Engineer: How does a binder cover exposed hydrophobic side chains while also satisfying the charges beside them? That is the problem on the inhibitor I9 domain of alkaline proteinase from Hapsidospora chrysogena.

The target sequence is KYIVTLKEGASNFDSHISWVSDIHKRSLSRRSTAGIEKEFHIDTFNAYVGEFDETTIEEIKNNPDVLEVEEDQIWHL

The starting minibinder, 86 residues long, is SLPSLRSVFIRVLEEVSDEAKAKGLSKEEIKEAFPRKIEENPIYRRFFDDAKKRPEGRRLLKKFDRNLDKFAEELEEEIKEELANQ

The predicted pose of the binder on its target:
Amino acid sequence: KYIVTLKEGASNFDSHISWVSDIHKRSLSRRSTAGIEKEFHIDTFNAYVGEFDETTIEEIKNNPDVLEVEEDQIWHL
Amino acid sequence: SLPSLRSVFIRVLEEVSDEAKAKGLSKEEIKEAFPRKIEENPIYRRFFDDAKKRPEGRRLLKKFDRNLDKFAEELEEEIKEELANQ
């Protein structure tokens, strides 16, 4: 499970979400991973949370609109 | 590696969203739930307290306040729409 944050001012959140959805649908693991689970489209703050296989997350990381990709897990300090 | 403040903010929003949808919270209740989730979790509390010590963190926290207000407004509308469609 991953948290993906887009760069501020990324102009087309809906297009990015569609692109991610298309990658997930073509994934060999589409039945075993949920894909996008939640979207946060709040003014210039755009992010989503989802479950993706490694191939898909690497494509997402390479997208120029992506600011951060982090694994969504409990942190211990 | 340590998570970013943006990731922690999103994670708290996720937890608030789940509670709001489960309980049918209003905008005001959503905005109150956010700091409560932080206070209830020592890990979240430390992250936000540490962020307040840095100028960059304080600036980001101000943006989060505006984002929280908009988030709460949109989530309340989503909840109302879901209830109307049942």

Analyst: Every structure and binding outcome here is computed, and none is measured. The binder's first helix lies across target I3, F40, F45 and A47, a hydrophobic patch on the strands, bordered by target K38, E68, E70 and D72. Its fourth helix covers target I42, while binder P3, V8, R11 and I43 meet target W75.

Engineer: Does the binder swap L2V damage the interface?

Analyst: No, predicted binding holds. In the opening loop, L2 only grazes target L77, while the shorter valine rests against target W75. That contact brings no clear benefit, so the starting sequence remains the working design.

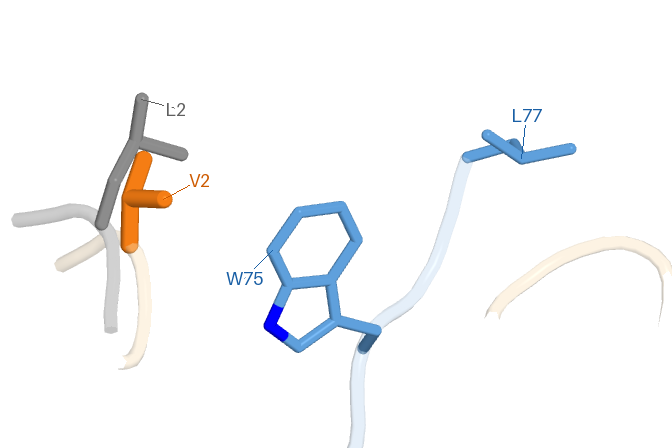
L2V near target W75 and L77, with the old side chain gray, the new one orange and target residues blue. In every panel, a dashed line is a polar contact in that particular model; the description keeps to bonds found in a majority of the models.

Engineer: What does S7G+E14S do to complex formation?

Analyst: It is predicted to be favoured. In the first helix, glycine gives up S7's hydrogen bond to target E70. Serine 14 loses a salt bridge to target K1 but hydrogen-bonds to target K38 and removes a negative charge near target D72. Less repulsion may help, though neither swap is isolated. Both enter the working design.

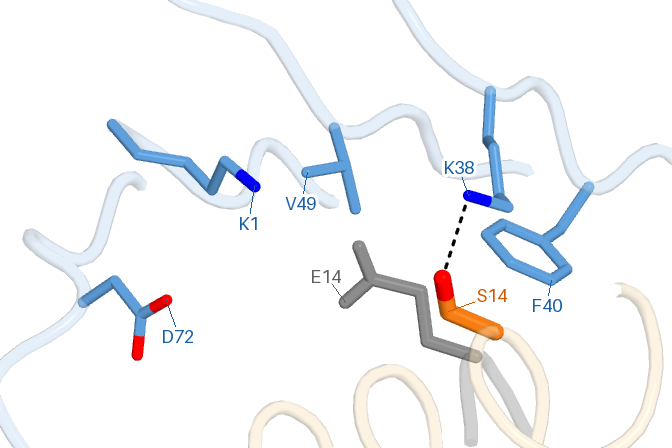
E14S with target K1, K38, F40 and D72.

Engineer: Give a verdict on S14M+E74N: tighter, looser or the same?

Analyst: About the same, by prediction. Methionine trades the hydrogen bond to target K38 for packing against target F40 and V49. Target K38 also loses its salt bridge with binder D18 and now lies near the like charge of binder K21, so gains and losses may cancel. Position 74, in the fourth helix, only brushes target H41 either way. Neither swap is kept.

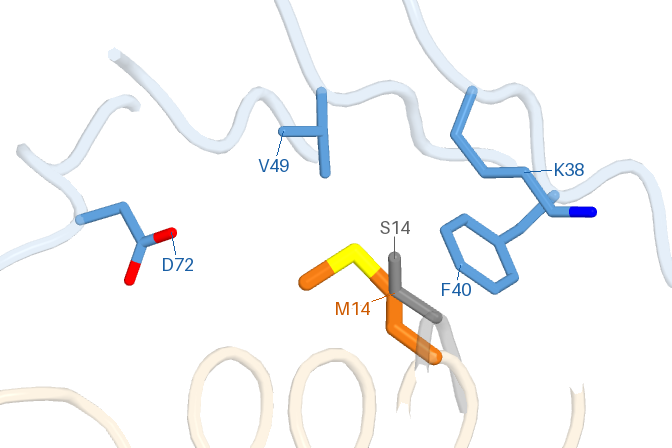
S14M with target K38, F40, V49 and D72.

Engineer: Does I10F+S14Q harm the interface?

Analyst: Yes, binding is predicted to suffer greatly. Binder I10 normally sits among target I3, F40, F45 and A47, with S14 bonded to target K38. The variant cannot be placed reliably, so its contacts are unknown. Phenylalanine may be too bulky for the patch, but glutamine could share the blame. The pair is dropped.

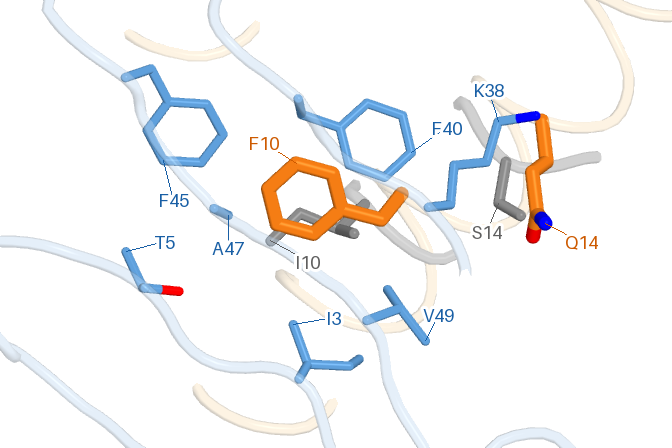
I10F+S14Q with target I3, K38, F40, F45 and A47.

Engineer: Predict the effect of S4M+S14E on complex formation.

Analyst: It is predicted to be disfavoured. No dependable bound arrangement emerges, so any explanation is inference. Methionine cannot reproduce the hydroxyl bond from loop residue S4 to target E70, and glutamate 14 restores a charge that earlier sat near target D72. Both serines stay.

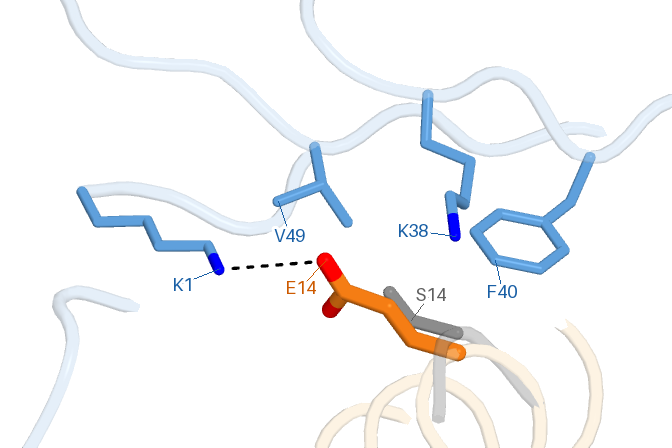
S14E with target K1, K38, F40 and V49.

Engineer: Is binding tighter, looser or the same with E15D?

Analyst: Much the same in the prediction. Neither acid makes a lasting target contact from this first-helix position, which probably explains why shortening it matters little. E15 stays.

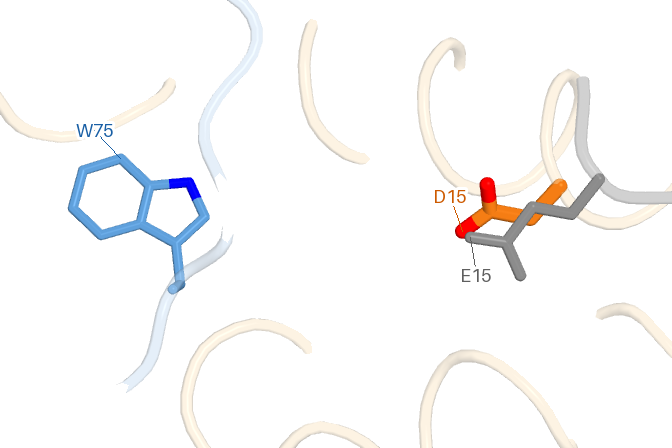
E15D with target W75.

Engineer: Can you tell me whether S4R damages the interface?

Analyst: Yes, predicted binding suffers. Serine hydrogen-bonds to target E70 through both backbone and side chain, whereas arginine hardly reaches that residue. A positive charge looks attractive beside a glutamate, but this strand seems to prefer a short hydrogen-bonding group at close range. The working design keeps S4.

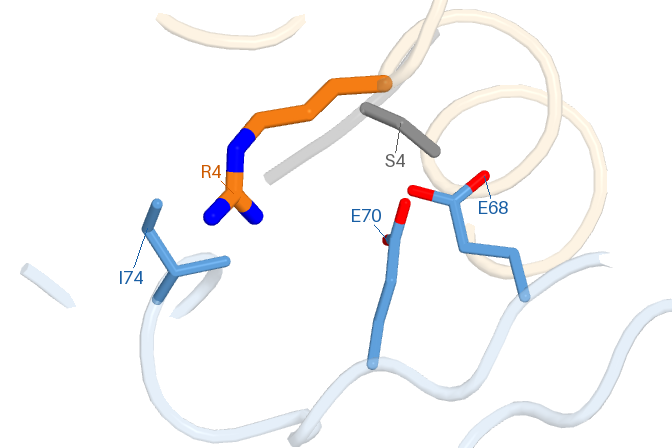
S4R with target E68, E70 and I74.

Engineer: How does F9L affect complex formation?

Analyst: It is predicted to be essentially unaffected. F9, in the first helix, lies against target F45, and leucine loses that contact. Elsewhere, binder V8, L13 and K63 pick up target W75, I42 and D43 respectively, while binder K70 and F71 leave I42. This rearrangement may compensate. F9 stays.

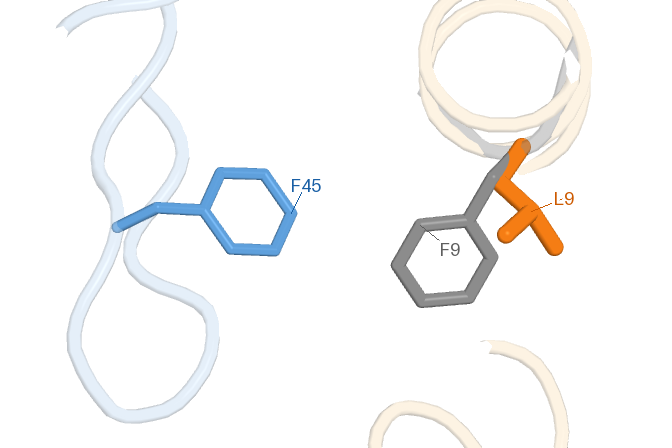
F9L with target F45.

Engineer: What is the verdict on S17E?

Analyst: Tighter, as modelled. Serine has no persistent partner from this part of the first helix, while the longer glutamate lies against target K38. Their opposite charges may help, although no salt bridge appears. E17 joins the working design.

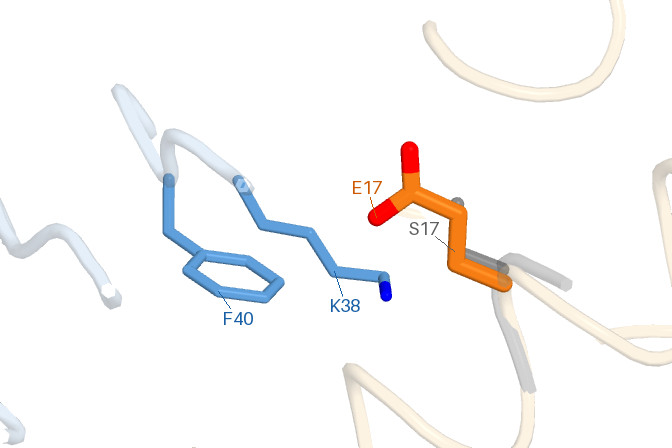
S17E with target K38 and F40.

Engineer: Does S4A+P55R hurt the interface?

Analyst: Yes, predicted binding falls sharply. Alanine keeps the backbone bond to target E70 but loses the side-chain bonds to target E68 and E70. Binder E17 also leaves target K38, while binder R6 gains a salt bridge to target E68 and binder I43 meets target L77. Position 55, in the fourth helix, holds no contact either way. The missing hydroxyl is the likelier cause, though an indirect effect of P55R remains possible. Neither is kept.

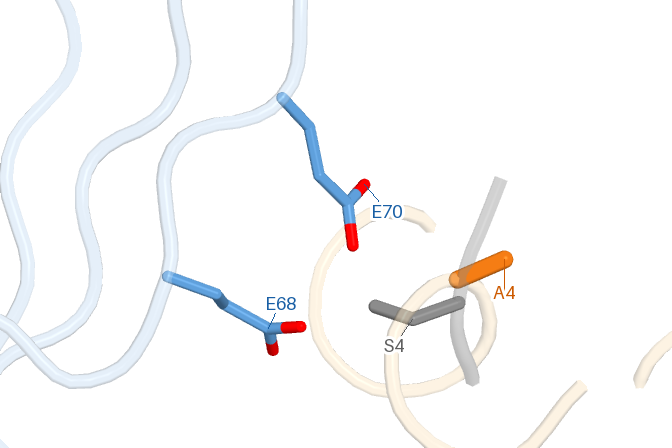
S4A with target E68 and E70.

Engineer: What do you expect for complex formation with F9D?

Analyst: It is predicted to be disfavoured. Aspartate scarcely touches target F45, where the ring sat, and binder K70 gains a salt bridge to target D43. Since leucine loses the F45 contact harmlessly, the cost may come from placing a charge beside a hydrophobic surface, or from aspartate's poor fit in helices. F9 is retained.

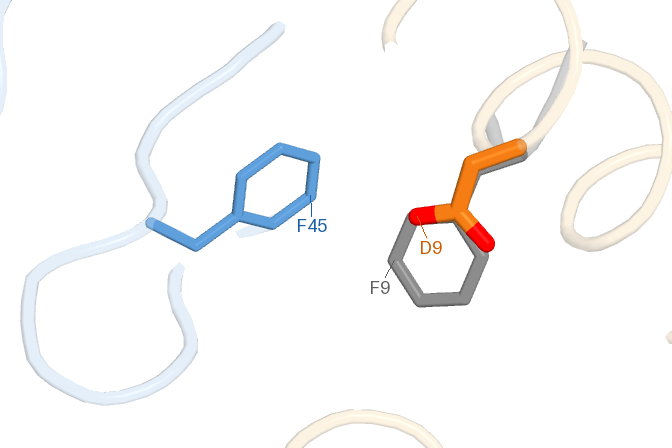
F9D with target F45.

Engineer: Tighter, looser or the same for D18Y?

Analyst: Looser, by prediction. The first helix loses D18's salt bridge to target K38, and tyrosine finds no stable partner. Binder E17 switches from packing against that lysine to a salt bridge, but binder S14 loses hold of it entirely. The replacement bridge apparently cannot offset the wider disruption, so D18 stays.

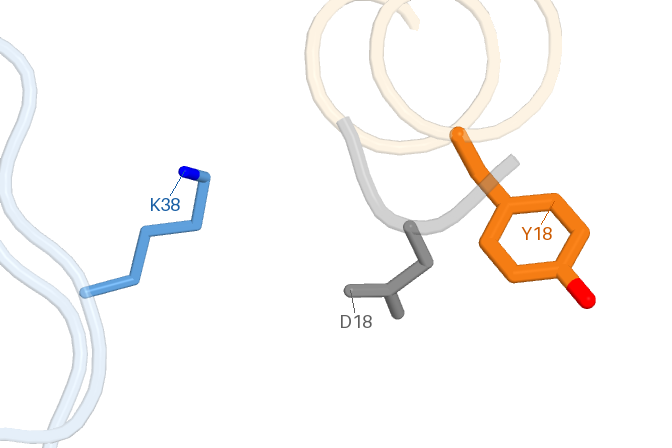
D18Y with target K38.

Engineer: Is I10V damaging to the interface?

Analyst: No, it is expected to benefit binding. Valine, one carbon smaller, keeps target I3, F40 and F45 and gives up only target A47. It may let the helix settle more comfortably on the strands, though the contacts alone do not explain the gain. V10 enters the working design.

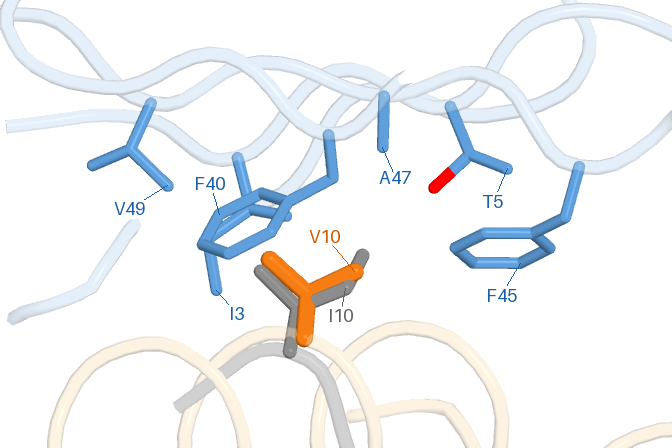
I10V with target I3, F40, F45 and A47.

Engineer: Predict the outcome of L2N+V10L.

Analyst: Complex formation is predicted to be strongly disfavoured. Leucine 10 keeps target F40 and F45 and reaches target A47, but loses target I3. Binder S4 also loses its bond to target E68, and binder R6 leaves target L67. Position 2 has no steady partner before or after. Leucine's size and different branching may displace the helix, though this trial cannot separate the swaps. Both are dropped.

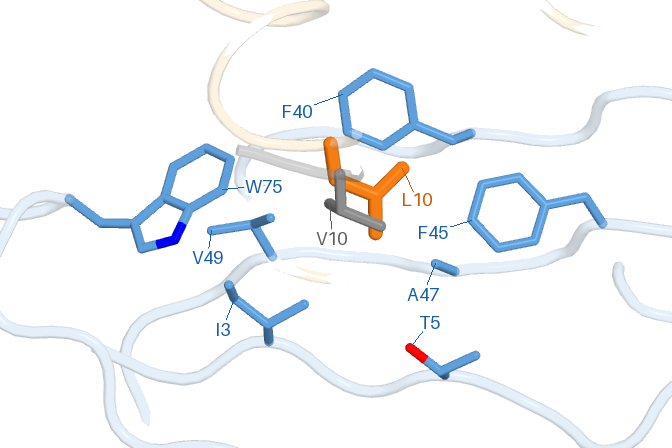
V10L with target I3, F40, F45 and A47.

Engineer: Your verdict on I43N?

Analyst: About the same predicted binding. From the third helix, both isoleucine and asparagine lean on target W75, suggesting that this contact does not demand a hydrophobic side chain. The working design keeps I43.

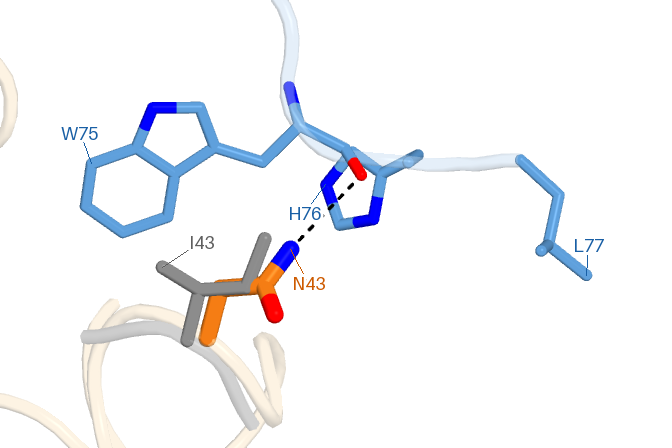
I43N with target W75, H76 and L77.

Engineer: Would R11Y damage the interface?

Analyst: Yes, binding is expected to suffer. Arginine, in the first helix, lies against target D72 and forms a salt bridge with it. Tyrosine meets target W75 instead, and binder R6 loses target F45. Aromatic packing seems a poor exchange for the charge pair, so R11 stays.

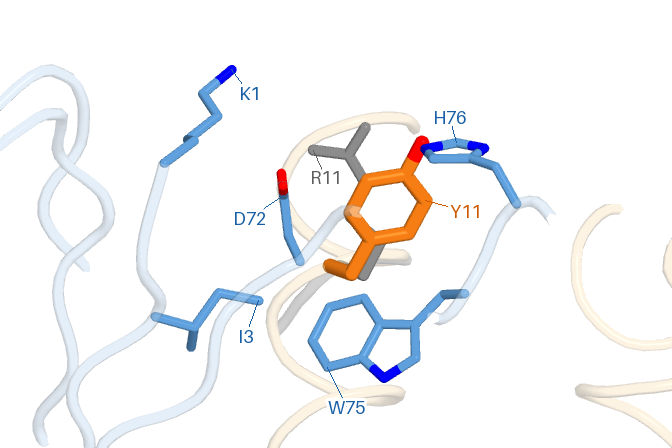
R11Y with target I3, D72 and W75.

Engineer: What happens to complex formation with P3K?

Analyst: It is predicted to be disfavoured. Proline rests on target W75, while lysine makes no lasting contact. Binder S4 also loses a hydrogen bond to target E70, and binder R6 parts from target F45. The rigid proline ring may both cover the tryptophan and position the loop. P3 remains.

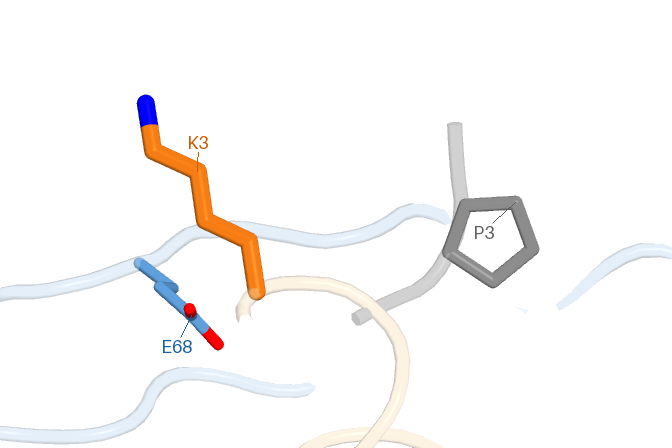
P3K with target E68, the old binder laid onto the new pose.

Engineer: Tighter, looser or the same with E17Q+F47V?

Analyst: Tighter, as computed. Glutamine only skims target K38 and F40, where glutamate lay against the lysine. In the third helix, valine gives up F47's faint contact with target W75. Binder R6 shifts from target F45 to E68, binder S14 trades packing on target K38 for a backbone hydrogen bond, and binder S4 loses its side-chain bond to target E70. These mixed changes neither explain the gain clearly nor single out one swap. Both join the working design.

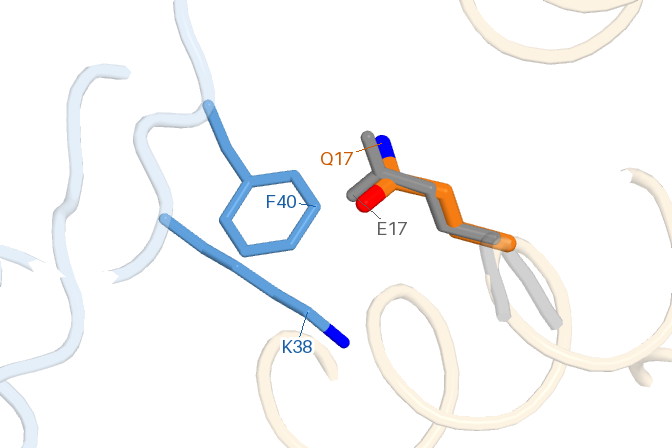
E17Q with target K38 and F40.

Engineer: Does F9Y harm the interface?

Analyst: No, predicted binding holds. Tyrosine preserves the ring contact with target F45, which may be why it is tolerated. Binder L13 replaces binder K70 against target I42, and binder Y44 leaves target W75. Binder R59 gains a salt bridge to target E8, and binder K63 a hydrogen bond to target T44. The swap is not carried forward.

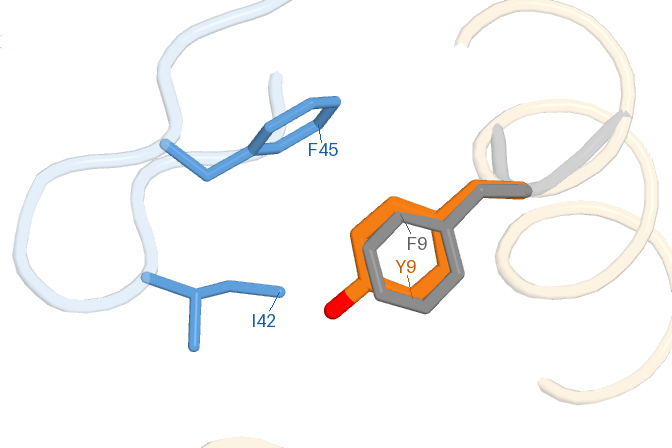
F9Y with target I42 and F45.

Engineer: Which design ranks best overall?

Analyst: The one carrying S7G+I10V+E14S+S17Q+F47V, which is predicted to bind far better than the start and has a confidently modelled interface.

Its sequence is SLPSLRGVFVRVLSEVQDEAKAKGLSKEEIKEAFPRKIEENPIYRRVFDDAKKRPEGRRLLKKFDRNLDKFAEELEEEIKEELANQ

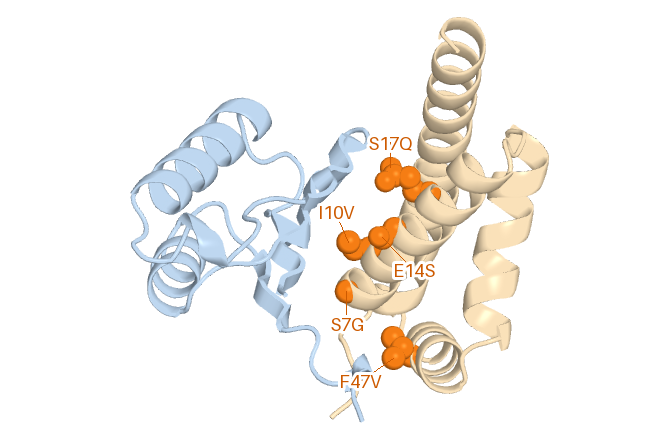
The whole final complex, with the target pale blue, the binder pale orange and side chains that differ from the start as orange spheres.

Engineer: What does this target want from a binder?

Analyst: The predictions favour a compact hydrophobic residue at binder position 10, with valine the best tried, against target I3, F40 and F45. Binder F9, L13, F64 and F71 extend that cover over target F40, I42 and F45. Position 9 accepts leucine or tyrosine, but aspartate is best avoided.

Around the patch, they favour proline at binder position 3 against target W75, serine at 4 beside target E68 and E70, and arginine at 11 pairing with target D72. Target K38 is well served by binder S14 and D18, although a variant with methionine at 14 fares similarly. Binder positions 15 and 43 tolerate the swaps tried.

They argue against replacing P3 or S4, and against trading the charges at 11 and 18 for tyrosine. Leucine and phenylalanine at 10 also look risky, though that evidence comes only from paired swaps.